Designing a small binder for an MmyB-like regulator domain

How does a small protein hold on to a surface that is partly oily, partly charged and partly exposed backbone? Nonpolar side chains need to be shielded from water, while any polar group buried along with them needs a new partner. That is the problem posed by this site on the ligand-binding domain of an MmyB-like transcription regulator from Actinomycetes.

Target sequence: MHGWTDVPAYVLGWSQDVLARNPLAGALHSRFAHDDNMLRMIFLDPAGREFFRDWSETACAAVAELREIALMVPDERGLAELVGELSIKSPQFRRLWAEQRSGETVRRRIRLSHPEVDELRLSREVFLIAGAPGQRLVTYQAEPGSPSADALALLATLAAPDLGESGPSA

Starting binder, 67 residues: DDEEEEEEARAFAEQLKKAAKDHNSDVSFEPKDDGYHTTYIIDFDGDLSPADIIDLLTEILEERRRE

The predicted pose of the binder on its target:
């Protein structure tokens, strides 16, 4: 069992919009209707509260990061629209945004829940992409040999049938 | 343990660097410290798009699975 060989991965832009993701990340996010932006997944999607086991910590860190981005590139396309949407639709976002906290980051070790595989304890690694301002590669890695590594491997198997050679989907 | 976490990030970055060479792209990797945490910068020679980066990662994962 190879935990880090089954790695959900995606690239985020300035406003944490999902610019690309691998099939396993797609499977991980399969229950979300708002799977095109991490802030929408956290604050606007009903699945978010169940998916992010440490939701409050995740939400605080995401707002702090978005605030730092807004200070760096206030005119970034779509940023004001995203903040407006979140402020209208989420009292929790509105409160955190008004608090102007800083210095918080998403913890590297995170806990997720997924209906197909239950709890996942993963390491979230973030890499800044040089030459592409604002873009970040994000990976979720499980400890090799752990139950989370088995869960990712199972999830990867469920995602693979979309290649057109397997039986019916669920 | 911050040292273990940084070693895991470096190991993944090194695998990405190796795979990039197989695709005639070069990758460098360096830490950036802002006083609160360490973040890693990956520089893709040839300015890969987000989709290209994901395709490269997919190749890495497929190679590992075949080993």
């Amino acid at each position: 069992m190879h935990g880090w060989t089954d790695v959900p991965a995606y690239v985020l832009g300035w406003s944490q919009d999902v610019l690309a993701r691998n099939p396993l990340a797609g499977a991980l996010h399969s229950r979300f209707a708002h799977d095109d932006n991490m802030l929408r997944m956290i604050f606007l999607d009903p699945a978010g509260r169940e998916f992010f086991r440490d939701w409050s910590e995740t939400a605080c860190a995401a707002v702090a990061e978005l605030r730092e981005i807004a200070l760096m590139v206030p005119d970034e396309r779509g940023l004001a629209e995203l903040v407006g949407e979140l402020s209208i639709k989420s009292p929790q976002f509105r409160r955190l945004w008004a608090e102007q906290r800083s210095g918080e980051t998403v913890r590297r070790r995170i806990r997720l829940s997924h209906p197909e595989v239950d709890e996942l304890r993963l390491s979230r690694e973030v890499f800044l992409i040089a030459g592409a301002p604002g873009q970040r590669l994000v990976t979720y890695q499980a400890e090799p040999g752990s139950p989370s590594a088995d869960a990712l491997a199972l999830l990867a198997t469920l995602a693979a049938p979309d290649l057109g050679e397997s039986g019916p989907s669920a | 343990d911050d040292e273990e976490e940084e070693e895991e990030a470096r190991a993944f970055a090194e695998q990405l660097k190796k795979a990039a060479k197989d695709h005639n792209s070069d990758v460098s990797f360096e830490p950036k410290d802002d006083g609160y945490h360490t973040t890693y910068i990956i520089d893709f020679d040839g300015d890969l798009s987000p989709a290209d980066i994901i395709d490269l990662l997919t190749e890495i994962l497929e190679e590992r699975r075949r080993e």

All structures and binding outcomes here are computer predictions, and none has been measured.

In the starting model, the binder's second strand pairs with the target backbone at L128 and A130. Its first helix lies by target W4 and F127, and its second runs past target V7, V11 and A20. Each variant is made from the current lead, initially this starting design, and compared with it. Changes always refer to binder residues.

Q: What does F44W do in the loop after the second strand?

A: It is predicted to diminish binding. The phenylalanine rests against target I129, and the larger tryptophan reaches target A130 as well. New backbone hydrogen bonds form with target V126, while binder R64 leaves target W4. The contacts offer no clear reason for the decline.

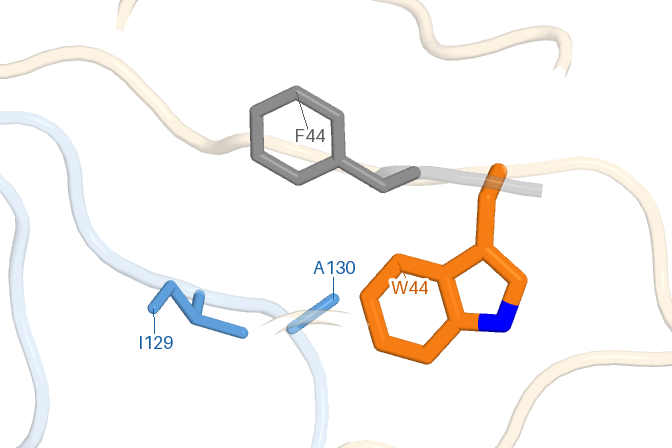
F44W beside target I129 and A130, with the old side chain in gray, the new one in orange and target residues in blue. These views use one predicted model apiece and draw its polar contacts as dashes; the text counts only contacts that most of the models share.

Q: How does L61N, in the second helix, fare?

A: Computed binding holds about level, and the lead stays as it is. Leucine lies against target T5 and V7, whereas the polar asparagine only grazes target D6 and V7. Binder L57 picks up target L137, which may offset the lost contact.

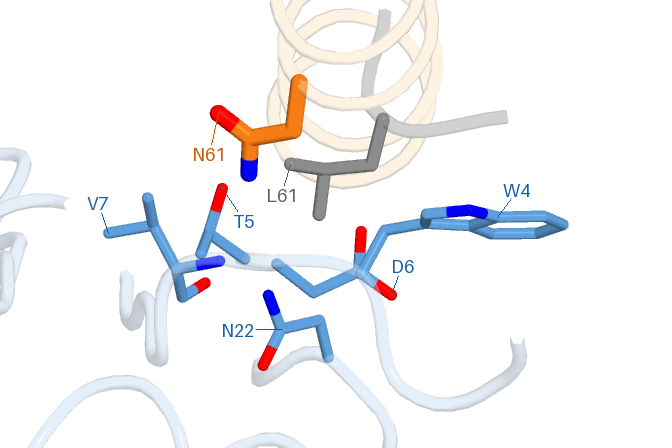
L61N near target T5, D6 and V7.

Q: What about L16Q, in the first helix?

A: Computed binding goes down sharply. The leucine only brushes target L137, yet with glutamine the binder cannot be placed reliably on the target. L16 may support the binder's own nonpolar core, where a polar amide would be costly.

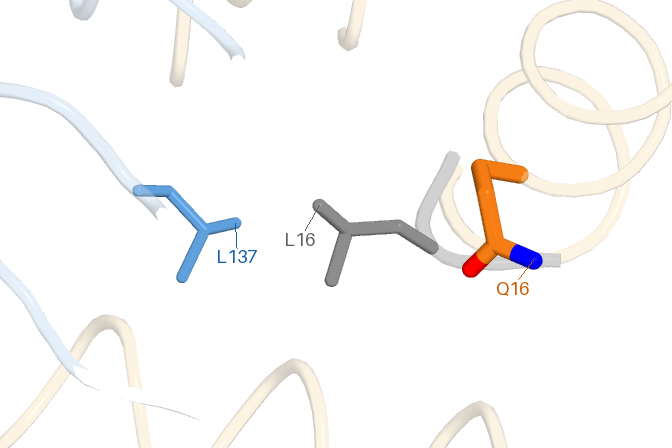
L16Q with target L137.

Q: What happens with R65K, near the end of the second helix?

A: Predicted binding is essentially unchanged, so the change is not kept. Arginine makes glancing contact with target T5 and D6, and lysine forms a salt bridge with that D6. A charge pair at the rim, probably exposed to water, may be worth little.

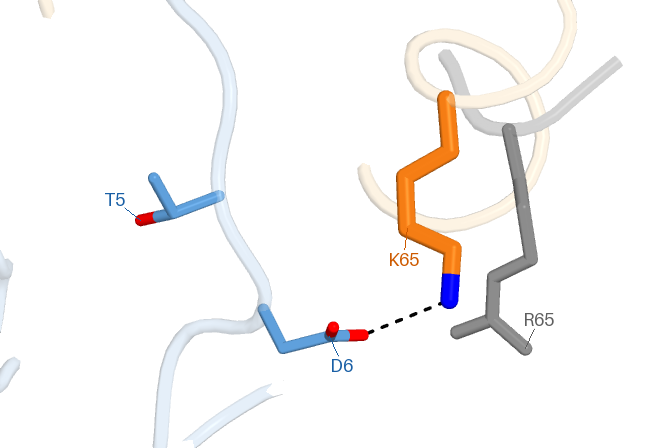
R65K next to target T5 and D6.

Q: And P50I, at the start of that helix?

A: This change is predicted to diminish binding. Proline nestles against target V11 and L19, while the isoleucine variant has no dependable bound arrangement. Proline's compact ring often suits the first turn of a helix, so both fit and backbone shape may be at stake.

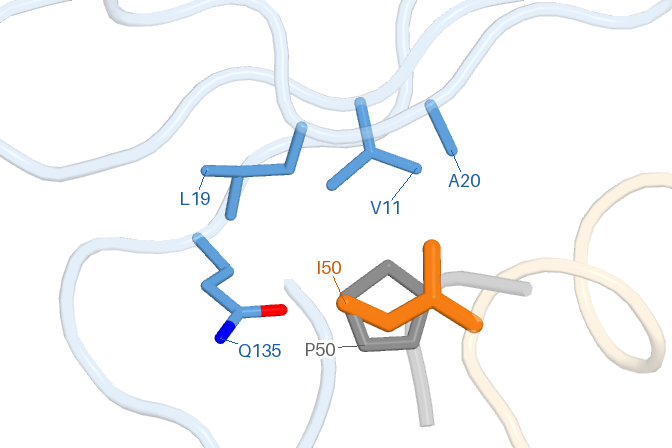
P50I with target V11, L19 and A20.

Q: What comes of L61H?

A: Computed binding goes down. Leucine's contacts with target T5 and V7 give way to histidine's with target W4 and T5, and binder R64 loses its contact with W4. Since asparagine is tolerated here, the ring's shape seems a likelier cause than polarity alone.

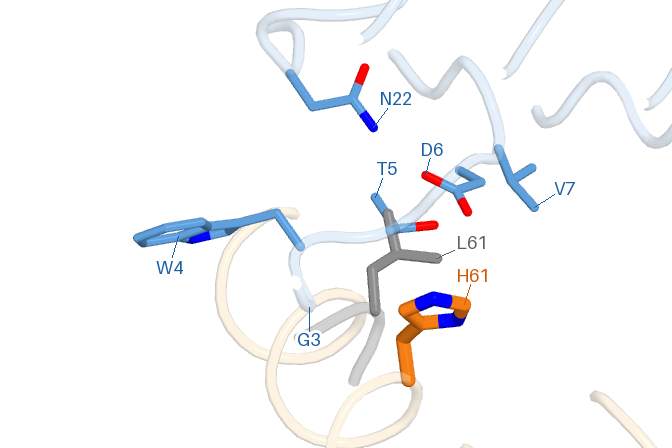
L61H among target W4, T5 and V7.

Q: What is the effect of E8N, in the first helix?

A: It makes no real difference to computed binding and is set aside. Glutamate skims target S123, Q141 and E143, and asparagine skims only Q141. In this design the position is hardly engaged, which may be why its charge is dispensable.

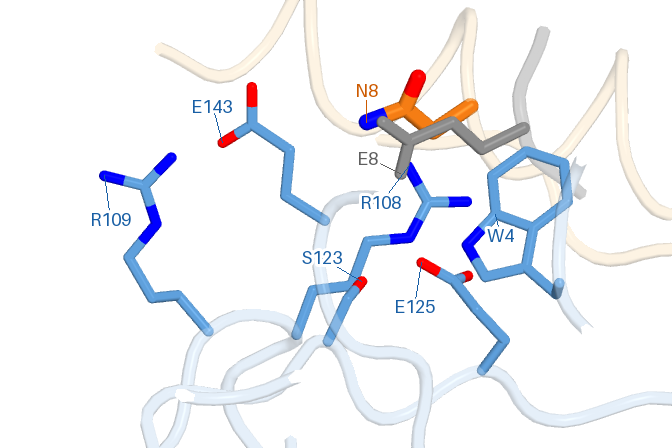
E8N with target R109, S123 and E143.

Q: How does the neighbouring change, A9R, turn out?

A: It is predicted to boost binding, and the variant becomes the current lead. Alanine scarcely reaches target E125 and F127. Arginine is long enough to form a salt bridge with E125 and to lie along target R108, while binder E8 gains a salt bridge to target R109. These pairings appear to outweigh the repulsion between the new arginine and R108.

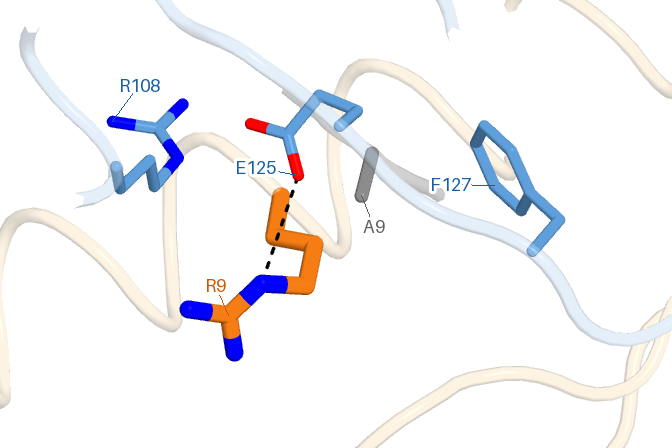
A9R with target R108, E125 and F127.

Q: What does D43Y do in the second strand?

A: Computed binding stays much the same, and the lead stands. Aspartate and tyrosine both touch target A130. The binder shifts on the target, gaining a salt bridge from its D1 to target R109 and losing the one from its E8. The rearrangement seems to be an even trade.

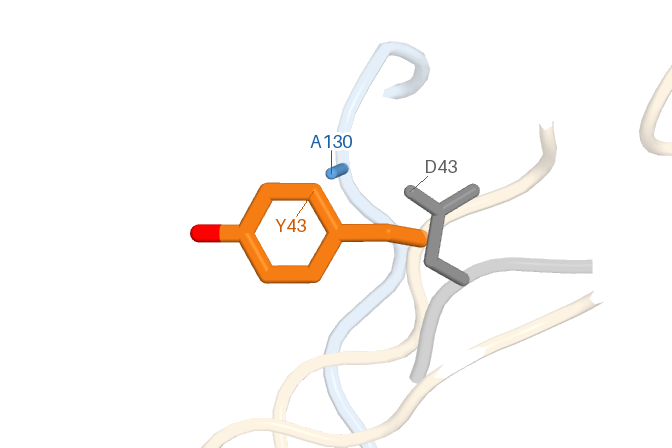
D43Y beside target A130.

Q: What follows from I54V, in the second helix?

A: Computed binding goes up, and this variant, which keeps A9R, is now the current lead. Isoleucine touches target A9, Y10, V11, A20, R21 and N22, while valine retains just the A20 to N22 stretch. Binder L61 and R64 also let go of target W4. Lost contacts do not explain a gain, though a side chain shorter by one carbon may sit more comfortably in a tight space.

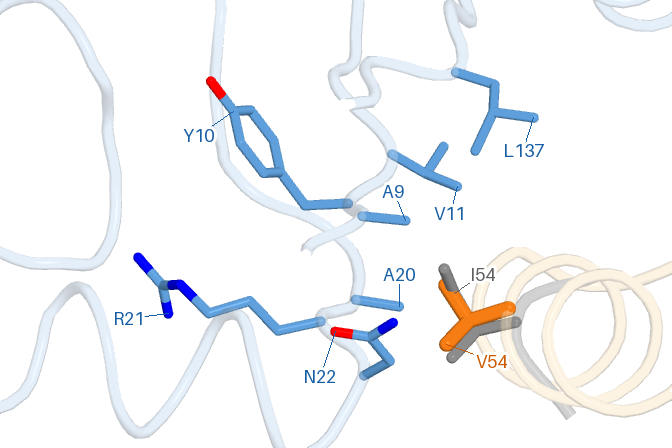
I54V between target A9 to V11 and A20 to N22.

Q: How about A51Q, a turn earlier in the same helix?

A: The change is predicted to diminish binding. Alanine only just meets target A20, and glutamine presses against it. Elsewhere, binder L16 and V27 come away from target F127, and binder I42 from target L137. The longer side chain may nudge the binder off these nonpolar contacts.

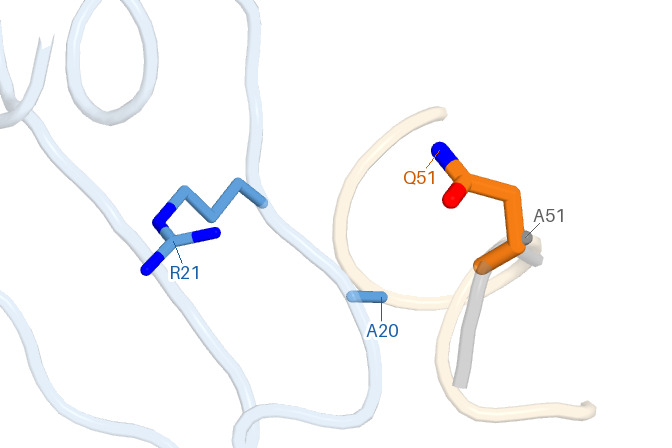
A51Q near target A20 and R21.

Q: What happens when Y40H, in the second strand, is paired with L57A, in the second helix?

A: Computed binding goes down. Tyrosine lies against target E125 and F127; histidine hydrogen-bonds to E125 and keeps both the F127 contact and the backbone bond to target L128. Alanine still touches target L137, as leucine does. Both replacements offer less nonpolar surface, a possible cause, but their effects cannot be separated.

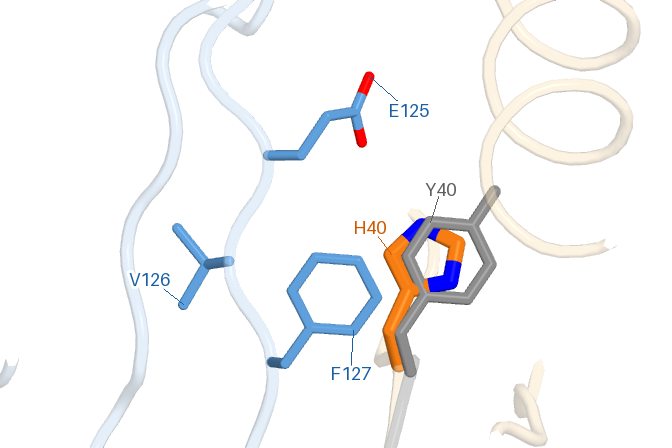
Y40H with target E125, V126 and F127.

Q: What does L61I do in the current lead?

A: It is predicted to diminish binding greatly. Leucine and isoleucine both contact target V7, so little differs locally. Farther off, binder L16 and V27 lose target F127, and binder I42 loses target L137. Isoleucine branches closer to the backbone and might alter how the helix sits, although that link is uncertain.

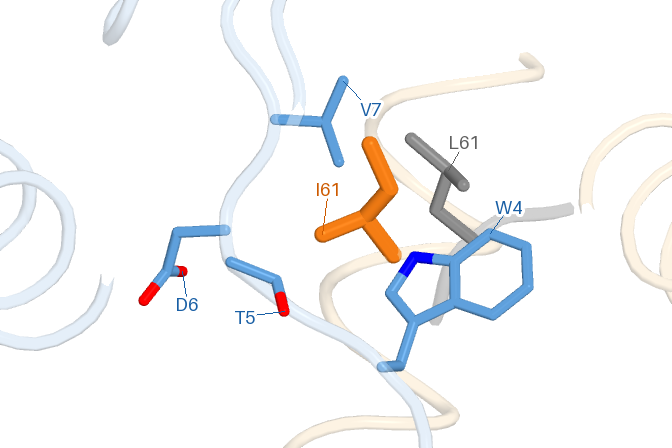
L61I with target W4, T5 and V7.

Q: What is the result of L16F?

A: Computed binding goes down steeply. In the current lead the leucine touches target F127, whereas phenylalanine keeps no consistent contact with the target. Binder V27 also loses F127, and binder L57 loses target L137. Taken with L16Q, this suggests the position needs leucine's size and shape as well as its nonpolar character.

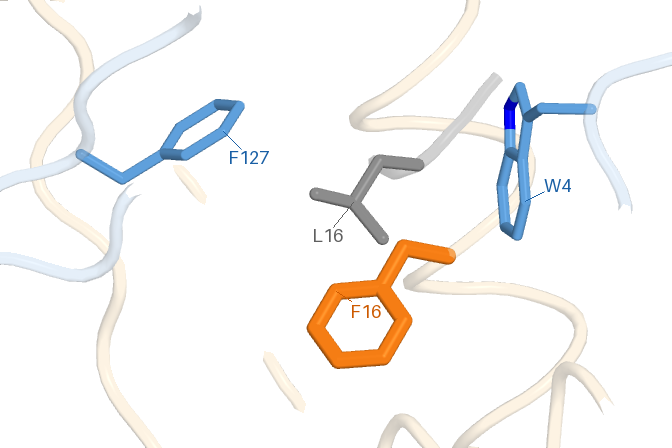
L16F with target W4 and F127.

Q: How do F12Y, in the first helix, and I42E, in the second strand, fare together?

A: The pair is predicted to diminish binding severely, leaving no trustworthy model of the complex. In the lead, F12 sits among target W4, F127, T139 and Q141. I42 contacts target F127, I129 and L137 while its backbone bonds to target L128 and A130. Burying a hydroxyl or, especially, a charge in these surroundings could be costly, but neither change is tested alone.

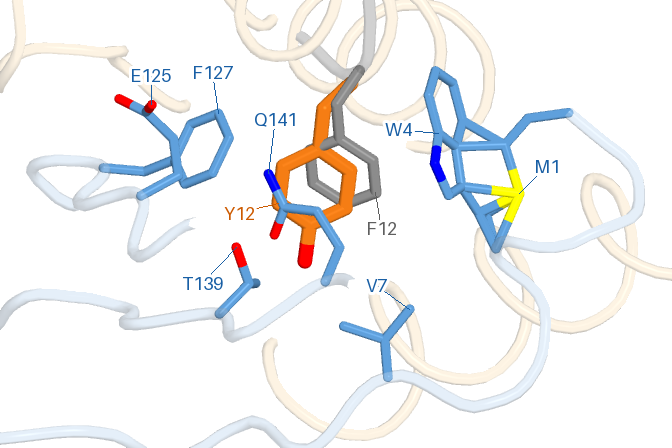
F12Y, with the variant laid onto the earlier design's pose, among target W4, F127, T139 and Q141.

Q: What does the charge reversal R65E do?

A: Computed binding hardly moves, and arginine stays. Either side chain rests against target T5. As with lysine earlier, the identity of this residue appears to matter little.

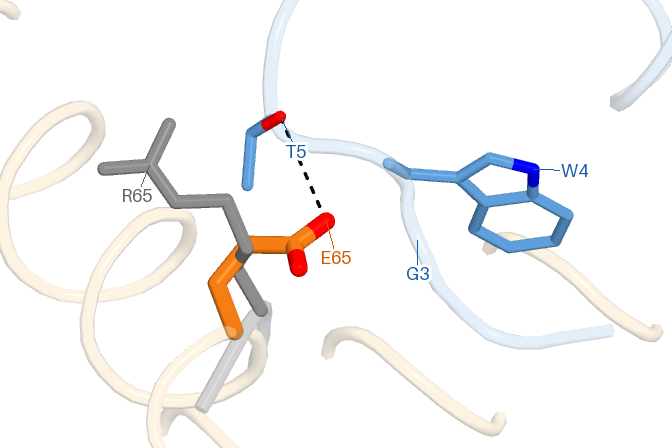
R65E near target W4 and T5.

Q: What comes of combining D43E with L61I?

A: Together they are predicted to boost binding, and both join the current lead. Glutamate touches target A130 just as aspartate does, while isoleucine keeps leucine's contact with target V7 and adds target W4. Binder T58 gains a hydrogen bond to target N22, and binder E8 a salt bridge to target R108. L61I alone does far worse in the same background and D43E is never tried alone, so the gain belongs to the combination. The contacts do not reveal how these distant positions cooperate.

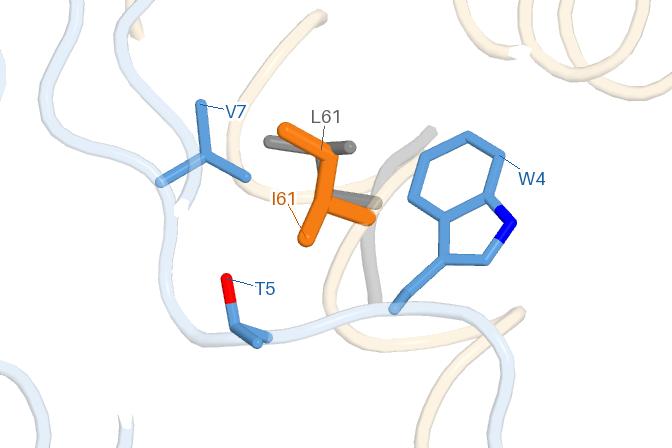
L61I with target W4, T5 and V7.

Q: What about I42L, in the second strand?

A: Computed binding goes down by a wide margin. Leucine preserves isoleucine's contacts with target F127 and I129 and the backbone bonds to target L128 and A130. However, binder A13 and L16 lose F127. Isoleucine's branching favors a strand and may also help seat the first helix against that ring.

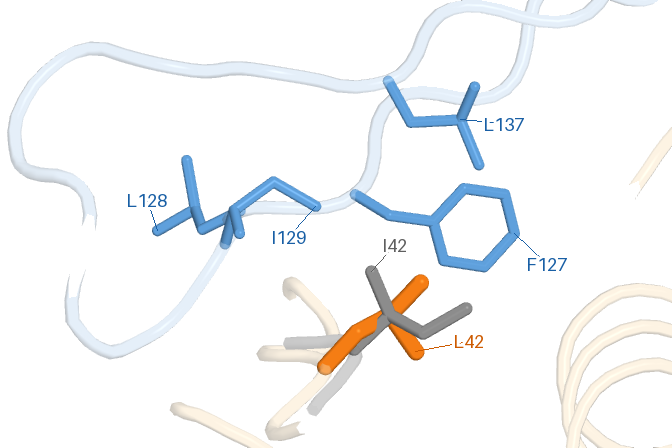
I42L with target F127, L128 and I129.

Q: And I42Y at the same position?

A: It is predicted to diminish binding heavily. Tyrosine still touches target F127, but isoleucine's contact with target I129 and its backbone bonds to target L128 and A130 are gone. Binder A13 and V27 lose F127 too. The bulky ring probably pushes the paired strands apart, again pointing to a space that suits isoleucine's shape.

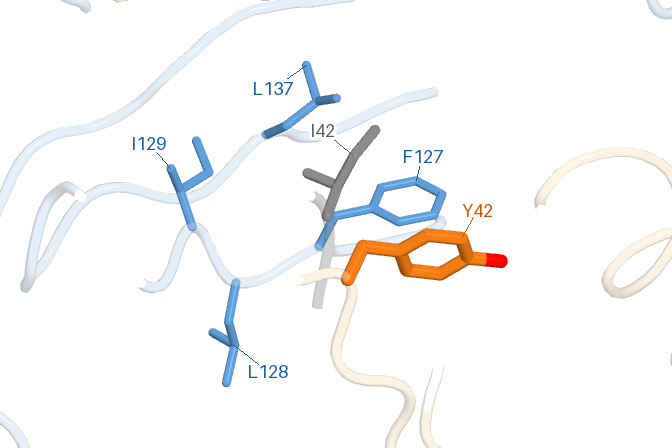
I42Y with target F127, I129 and L137.

The best design overall carries A9R, D43E, I54V and L61I. Its predicted binding is far stronger than that of the starting design, and its interface is modelled with confidence.

Final binder: DDEEEEEERRAFAEQLKKAAKDHNSDVSFEPKDDGYHTTYIIEFDGDLSPADIVDLLTEIIEERRRE

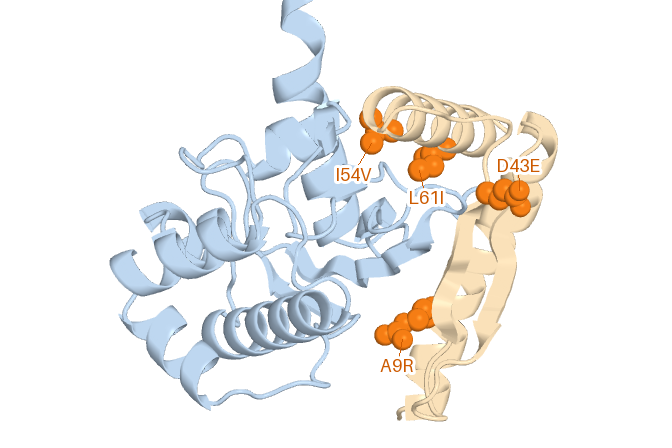
The whole final complex, with the target in pale blue, the binder in pale orange and side chains that differ from the start as orange spheres.

So what does this target want from a binder? The predictions favor a strand whose backbone, at binder positions 40 and 42, pairs with target L128 and A130, along with a close-fitting nonpolar cluster around target F127. Binder F12, A13, L16, V27, Y40 and I42 form that cluster. The evidence is strongest for isoleucine at 42 and leucine at 16, where even other nonpolar side chains sharply lower computed binding. Beside the cluster, the predictions favor a long positive side chain at binder position 9 to reach target E125.

Along the second helix they favor compact residues: proline at 50 against target V11 and L19, alanine at 51, and valine at 54 against target A20 to N22. Isoleucine at 61, by target W4 and V7, is favored only in company with glutamate at 43. Binder position 65 tolerates either charge. The predictions argue against extra bulk at binder positions 16, 42, 44 and 51, against polar groups in the nonpolar cluster, and against treating an added contact as an improvement when it comes with a looser hold on target F127.